Scientist: The target is an Acinetobacter Rho termination factor N-terminal domain-containing protein: MKTTVVIALTSAVVIEGEIRKKGDEVEVSHALAQDLLRRGRGTLVEGDAEDQEIDLATLTKAQLIDFALQEYELELDASLTKDKLIEAIQAAAEAE

The starting antibody Fv, numbered sequentially along each chain, heavy (HC) and light (LC), is: VH: QVQLVQSGAEVKKPGSSVKVSCKASGYIFGLFPISWVRQAPGQGLEYLGYINLEKDRTNYNDKFKGRVTITADKSTSTAYMELSSLRSEDTAVYYCARNGEIKGKIAVDVWGQGTMVTVSS VL: DVVMTQSPLSLPVTLGQPASISCRSSQSLSLGDRDTYLYWFQQRPGQSPRRLIYKVSNLDSGVPDRFSGSGSGTDFTLKISRVEAEDVGVYYCMQMLYRNRTFGQGTKLEIK

Backbone model:
Amino acid sequence: MKTTVVIALTSAVVIEGEIRKKGDEVEVSHALAQDLLRRGRGTLVEGDAEDQEIDLATLTKAQLIDFALQEYELELDASLTKDKLIEAIQAAAEAE
Amino acid sequence: QVQLVQSGAEVKKPGSSVKVSCKASGYIFGLFPISWVRQAPGQGLEYLGYINLEKDRTNYNDKFKGRVTITADKSTSTAYMELSSLRSEDTAVYYCARNGEIKGKIAVDVWGQGTMVTVSS
Amino acid sequence: DVVMTQSPLSLPVTLGQPASISCRSSQSLSLGDRDTYLYWFQQRPGQSPRRLIYKVSNLDSGVPDRFSGSGSGTDFTLKISRVEAEDVGVYYCMQMLYRNRTFGQGTKLEIK
């Protein structure tokens, strides 16, 4: 198997008769990769590396203000709540 | 402005190591992965690996596994690529790049200026 | 590794005319109903590369709409509807599905 897809497992899985655990990175065929992803058992190590969605709720207010300025040239007031900061960023993203 | 500024050119002997730095500014370091790509003189692009601090993941091209180490220092907003056991075919320009996605939208693509590494006896 | 084969390797074009670059992968870049992991990069003379197109057909931020991407499976195309002087450079396709991301050999676009 010279051409493989790498899956980072998100739960324990039996692969070709062997138990592989959460967090393992497994090299699998295209067909098995498709099956694992369809079953929600992992993520692509290569394909998803640059397409990871950033959850704005995980950022601090300071980080949201920096993010808005840097990615959207949007100057946001530090007195806004975190929810208002996120709302403003989402609105800027949709307007583009 | 989002910037990636790399360390200066290096001349190395075969068998030694090189460590190229990539200092980020203008964004939240670690929020996006940093990837490394090289280009030998007159040649195409070749992928080395990436570090994603958000996912706590480092991944390497198998060709370089065991010789390449990619790290990052949040306190200085700097990513590093170290290549050991250098050979003449490792002579190349080495680039770092920031890539990522923002809530399903692609982030602005940013590349360092490149670092020439010359390996000669 | 998945082999990415570009054609042509050299592409002289008259200003204002269309240009088309082909990229073929040795394995399918689709995975079920997920996106297709084919990317295009531009490298102008003396500059770092820049991403032009992600996932076959999506223009990156700031890329002029005279650029377009298409294709599926193993066969992909980058098109420039009207070539401008700033488009001179080398264009690379890349796959990002299989272990060890791989680039095509590059297509050098130059003005006749």

Colleague: Every structure and binding effect here is computed, not measured.

Scientist: Take HC Ile28Gln, HC Lys103His and LC Arg101Asn. On the target, the isoleucine touches Gln63, the lysine grazes Glu53 and Gln90, and the arginine salt-bridges Glu46 and Glu50. Does this candidate retain, exceed or fall short of the starting binding?

Colleague: It is predicted to retain it, so the start remains our reference. The pose shifts, and hydrogen bonds from glutamine to target Gln63's backbone and asparagine to Asp48 may offset the lost bridges.

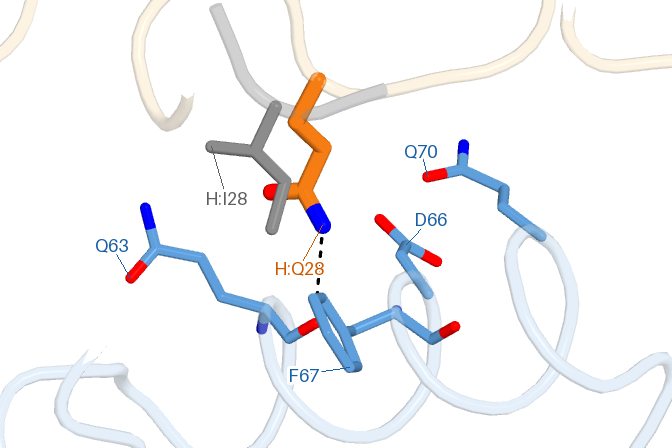
HC Ile28Gln beside target Gln63 and Phe67, with the old side chain gray, the new orange and the target blue. Here and below, any dashes link polar atoms that lie close in one sampled model; the text follows the consensus of the predictions, so the two can differ.

Scientist: Would HC Lys103Thr, replacing that loosely engaged lysine alone, bind more strongly or weakly?

Colleague: Neither; predicted binding is equivalent. Threonine bonds to target Gln52 backbone to backbone, so the side chain probably matters little.

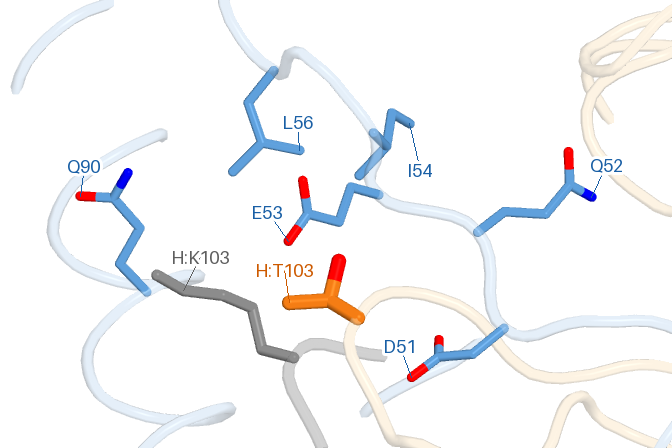
HC Lys103Thr near target Gln52, Glu53 and Gln90.

Scientist: Consider HC Glu101Thr, LC Ser30Asp and LC Met96Lys. The glutamate bonds to target Glu50's backbone beside Asp51, the serine's backbone bonds to His30, and the methionine touches Gly47 and Glu50. Would dropping this candidate mean missing a better binder?

Colleague: Yes, predicted binding improves, making it the reference. Threonine hydrogen-bonds to target Asp51 and Gln52, aspartate keeps the His30 bond, and lysine salt-bridges Glu50. Replacing repulsion with attraction plausibly suits this acidic loop, though no mutation is isolated.

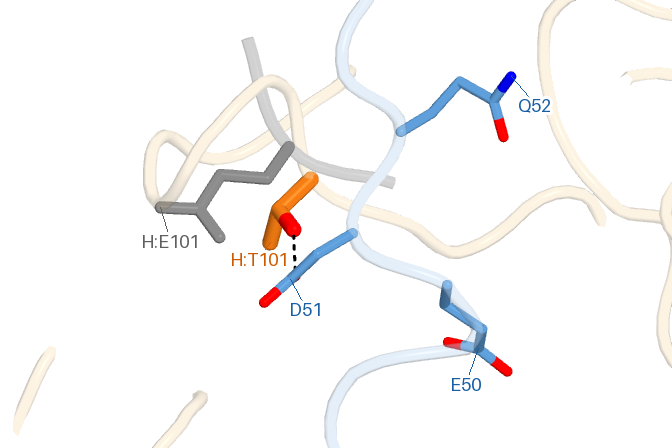
HC Glu101Thr beside target Glu50, Asp51 and Gln52.

Scientist: Would HC Val108Ile, LC Leu97Phe and LC Asn100Gln outcompete the reference? The valine skims target Gln70 and Glu71, the leucine rests against Val5 and Leu44, and the asparagine lacks a stable partner.

Colleague: No, the candidate is predicted to lose badly. No reliable binding arrangement emerges, so contacts cannot explain why. Phenylalanine overcrowding the leucine's site is only a guess.

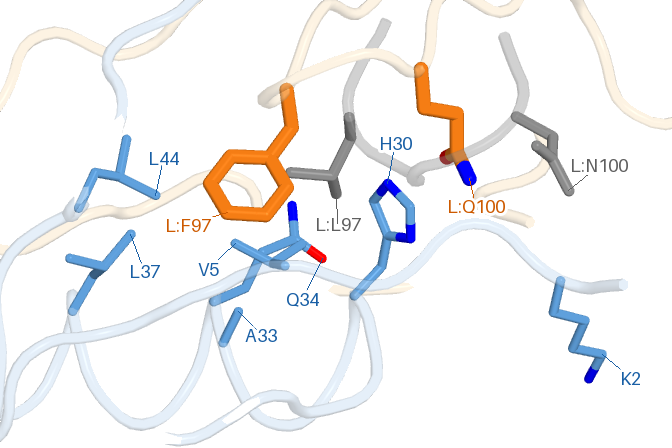
LC Leu97Phe and Asn100Gln with target Lys2, Val5 and Leu44.

Scientist: HC Leu31Val shortens a residue touching target Ile54 and Phe67, while LC Lys96Arg replaces Glu50's salt-bridge partner. Does binding hold, rise or fall?

Colleague: It is expected to hold; the reference stays. Valine keeps only target Ile54, while arginine bridges both Glu50 and Asp51, perhaps balancing the lost packing.

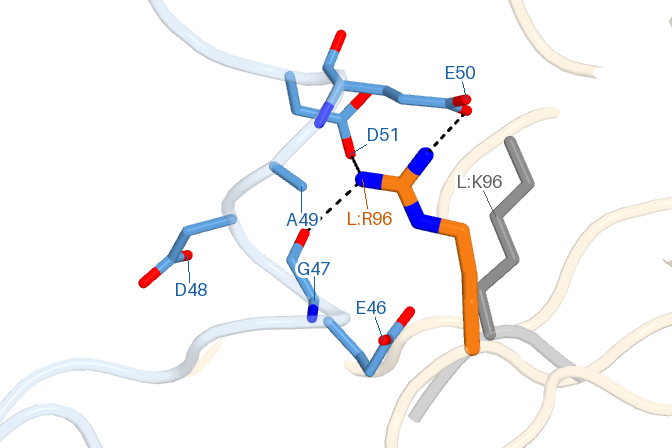
LC Lys96Arg near target Gly47, Glu50 and Asp51.

Scientist: LC Ser28Pro and Lys55Val alter a contact with target His30 and a salt bridge to Asp51, respectively. Stronger or weaker?

Colleague: Neither, by prediction. Proline only brushes target His30 and valine has no lasting contact, suggesting both interactions are dispensable here.

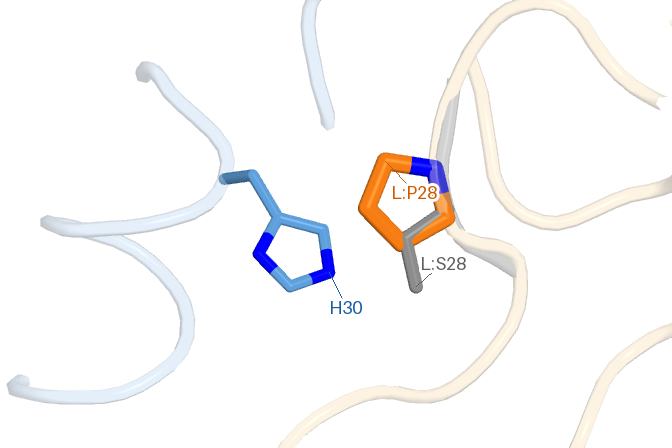
LC Ser28Pro beside target His30.

Scientist: Take HC Tyr50Met, LC Arg34Lys and LC Tyr37Phe. The first position touches target Ala49, the second Leu37, and the third Leu44, Gly47 and Asp48. Would I miss a better binder by dropping them?

Colleague: No, modelled binding is similar. Methionine grazes target Ala49, lysine keeps Leu37, and phenylalanine preserves the ring's packing. Tyrosine's lost hydrogen bond to Asp48 apparently adds little.

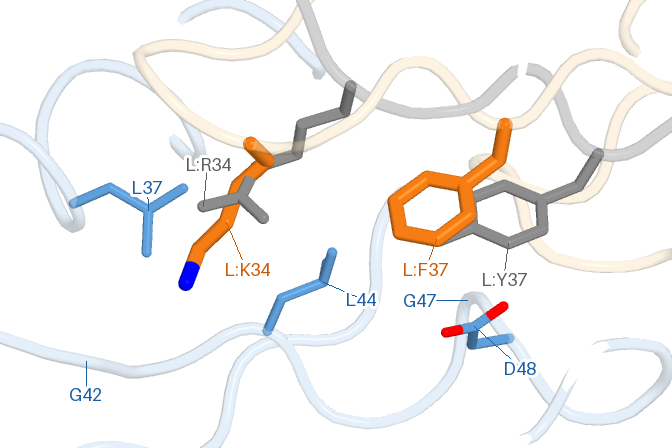
LC Tyr37Phe and Arg34Lys with target Leu37, Leu44 and Asp48.

Scientist: Would HC Leu31Ile, HC Ser35Met and LC Lys96Pro outcompete the reference? The leucine meets target Ile54 and Phe67; the serine and lysine both engage Glu50.

Colleague: No, they are expected to lose. Isoleucine preserves the packing, but methionine and proline give up the hydrogen bond and salt bridge to target Glu50, probably leaving its charge poorly satisfied.

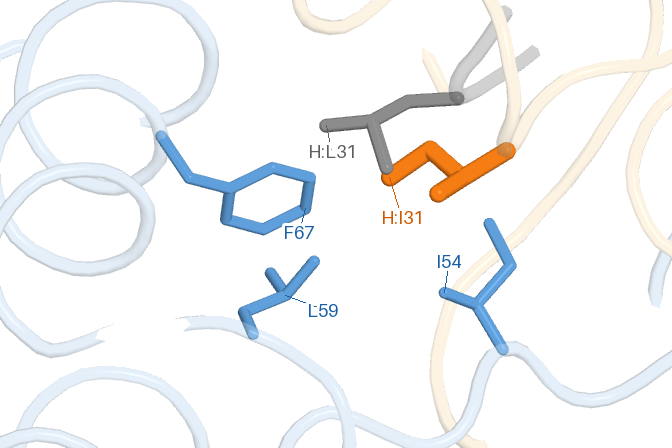
HC Leu31Ile near target Ile54, Leu59 and Phe67.

Scientist: With HC Gly100Lys and LC Leu31Lys, we replace a glycine skimming target Glu50 and a leucine against His30, Gln34, Leu37 and Leu44. Does that match, exceed or trail the reference?

Colleague: It trails in the predictions. The HC lysine bridges target Glu71 and the LC lysine Asp48, but the latter loses His30 and Gln34. New charge pairs may not repay lost hydrophobic packing.

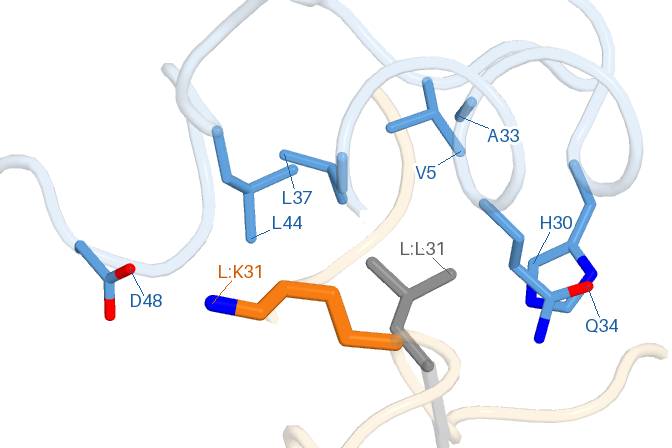
LC Leu31Lys among target His30, Leu37, Leu44 and Asp48.

Scientist: HC Glu54Gln neutralizes a residue lying against target Gln52. Is that a stronger or weaker candidate?

Colleague: Stronger, the predictions suggest, and it becomes the reference. Glutamine hydrogen-bonds to target Thr58, while HC Ile28 and Phe32 gain packing against target Phe67. Shedding negative charge probably helps the antibody settle onto this acidic surface.

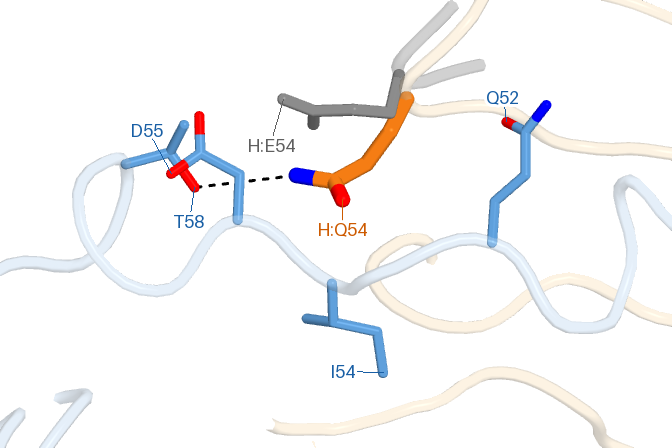
HC Glu54Gln near target Gln52, Asp55 and Thr58.

Scientist: Consider HC Ser35Asp, LC Ser28Gly and LC Asn100Tyr. The originals respectively graze target Glu50, contact His30 and brush Lys2. Would discarding this candidate cost me a better binder?

Colleague: No, drop it; predicted binding declines. Aspartate and tyrosine find no stable partners, and glycine scarcely reaches target His30. Added negative charge near Glu50 may contribute.

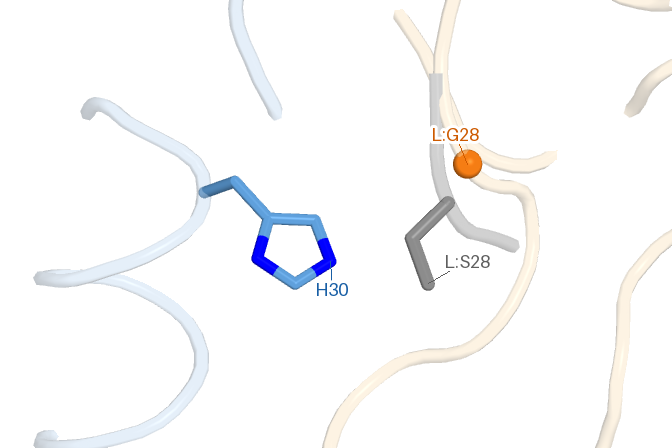
LC Ser28Gly beside target His30.

Scientist: HC Asn99Ser shortens a side chain resting on target Glu50. Would it outcompete the reference?

Colleague: No, it is predicted to lose. Serine hardly reaches target Glu50, and HC Thr101 loses its backbone bond to target Gln52. Asparagine's length may help seat the loop.

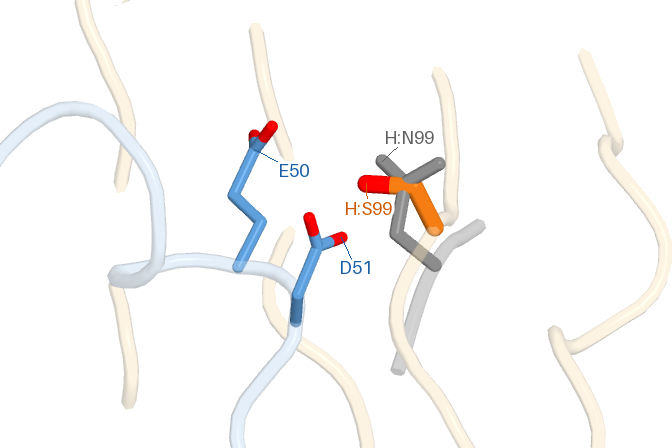
HC Asn99Ser near target Glu50 and Asp51.

Scientist: LC Gly32Glu adds a side chain where glycine grazes target Gln34. Is binding retained, raised or reduced?

Colleague: Retained, as modelled, so the reference stands. Glutamate contacts target Leu37 and Arg38, and its backbone bonds to Gln34. The contacts don't explain why no benefit follows.

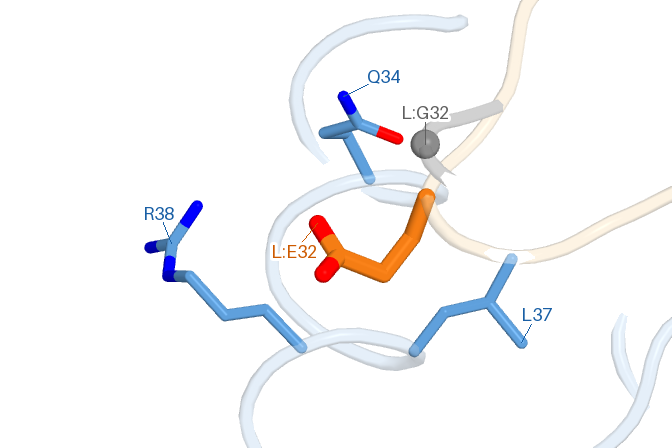
LC Gly32Glu with target Gln34, Leu37 and Arg38.

Scientist: HC Pro33Ala and Lys55Asn replace a proline against target Glu50 and a lysine just reaching Gln52. Stronger or weaker?

Colleague: Far stronger, by prediction; this becomes the reference. Alanine still touches target Glu50, asparagine hydrogen-bonds to Gln52, and HC Gln54 and Asn99 gain bonds to target Glu53 and Asp51. A better hydrogen-bond network is the likely reason, though neither mutation can be credited alone.

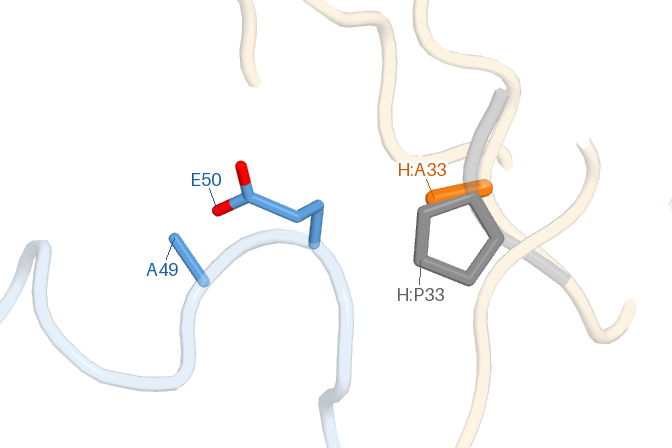
HC Pro33Ala beside target Ala49 and Glu50.

Scientist: Take HC Phe32Tyr, Gln54Tyr and Lys103Arg. The phenylalanine contacts target Ile54 and Phe67, the glutamine bonds to the Glu53 and Asp55 backbones, and the lysine now bridges Glu94. Would skipping them overlook a better binder?

Colleague: No, computed binding declines. HC Tyr32 bonds to target Glu71, HC Tyr54 to target Asp55 and Thr58, and the arginine bridges target Glu53. These may not compensate for losing phenylalanine's packing.

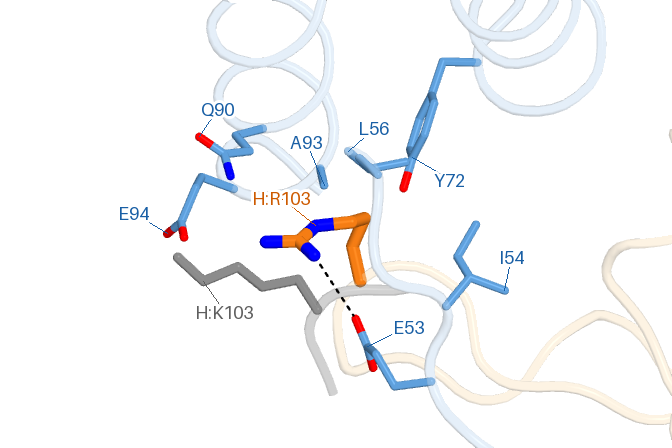
HC Lys103Arg near target Glu53, Ala93 and Glu94.

Scientist: Would HC Phe32Glu with LC Ser28Asn and Asp30Asn outcompete the reference? They replace that same ring and two contacts with target His30.

Colleague: No, they are predicted to lose heavily. LC Asn30 keeps its backbone bond to target His30, which LC Asn28 only skims. The glutamate's backbone bonds to target Gln52, but its charge sits near Glu71, probably adding repulsion to lost packing.

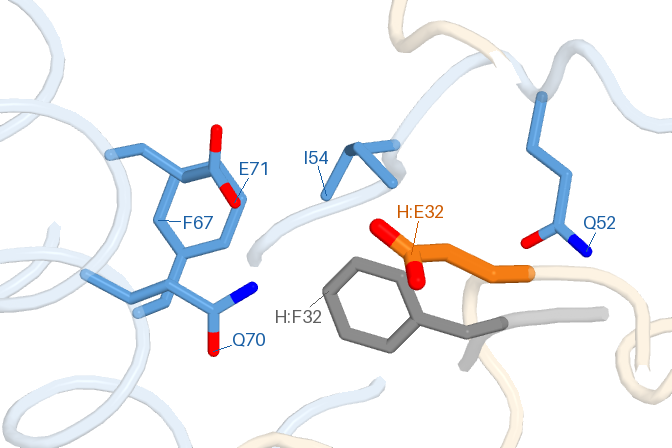
HC Phe32Glu among target Ile54, Phe67 and Glu71.

Scientist: HC Phe32Asn replaces the ring against target Ile54 and Phe67, and LC Lys55His a lysine now bridging target Asp48. Does this match, exceed or fall short of the reference?

Colleague: Predicted binding falls far short. Asparagine keeps target Ile54 but loses Phe67, and histidine hydrogen-bonds to Asp48. All three candidates replacing HC Phe32 suffer, which implicates the ring, although each carries other mutations.

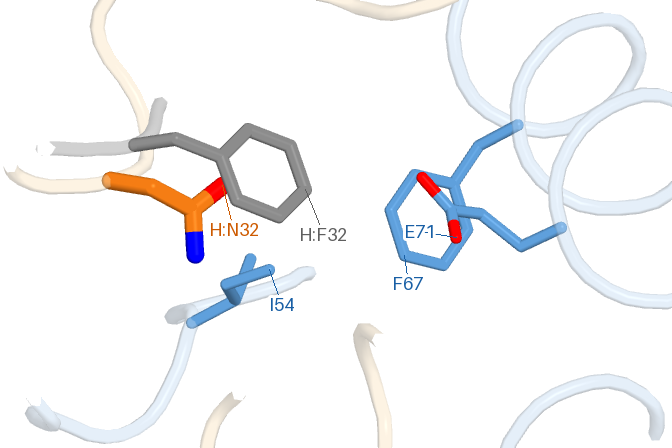
HC Phe32Asn near target Ile54, Phe67 and Glu71.

Scientist: Which design comes out best?

Colleague: The one carrying HC Pro33Ala, Glu54Gln, Lys55Asn and Glu101Thr with LC Ser30Asp and Met96Lys. It has a confidently modelled interface and far better predicted binding than the start: VH: QVQLVQSGAEVKKPGSSVKVSCKASGYIFGLFAISWVRQAPGQGLEYLGYINLQNDRTNYNDKFKGRVTITADKSTSTAYMELSSLRSEDTAVYYCARNGTIKGKIAVDVWGQGTMVTVSS VL: DVVMTQSPLSLPVTLGQPASISCRSSQSLDLGDRDTYLYWFQQRPGQSPRRLIYKVSNLDSGVPDRFSGSGSGTDFTLKISRVEAEDVGVYYCMQKLYRNRTFGQGTKLEIK

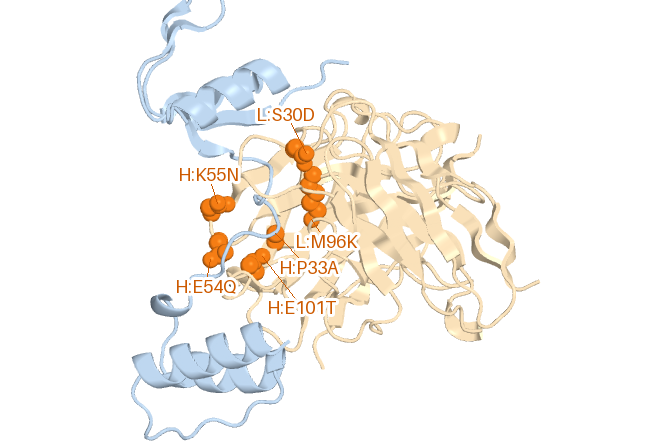
The final complex, with the target pale blue, the antibody pale orange and mutated side chains as orange spheres.

Scientist: What does this target want from a binder?

Colleague: The predictions favor neutral hydrogen-bonding residues along the target's acidic loop from Glu46 to Asp55: HC Gln54, Asn55, Asn99 and Thr101, with small HC Ala33 and a positive charge at LC 96. They also favor hydrophobic packing on either side, with HC Phe32 against target Ile54 and Phe67, and LC Leu31 and Leu97 around target Leu44. They argue against acids at HC 35, 54 or 101, shortening HC Asn99, proline at LC 96, and trading those hydrophobic contacts for polar ones, even when a new salt bridge forms.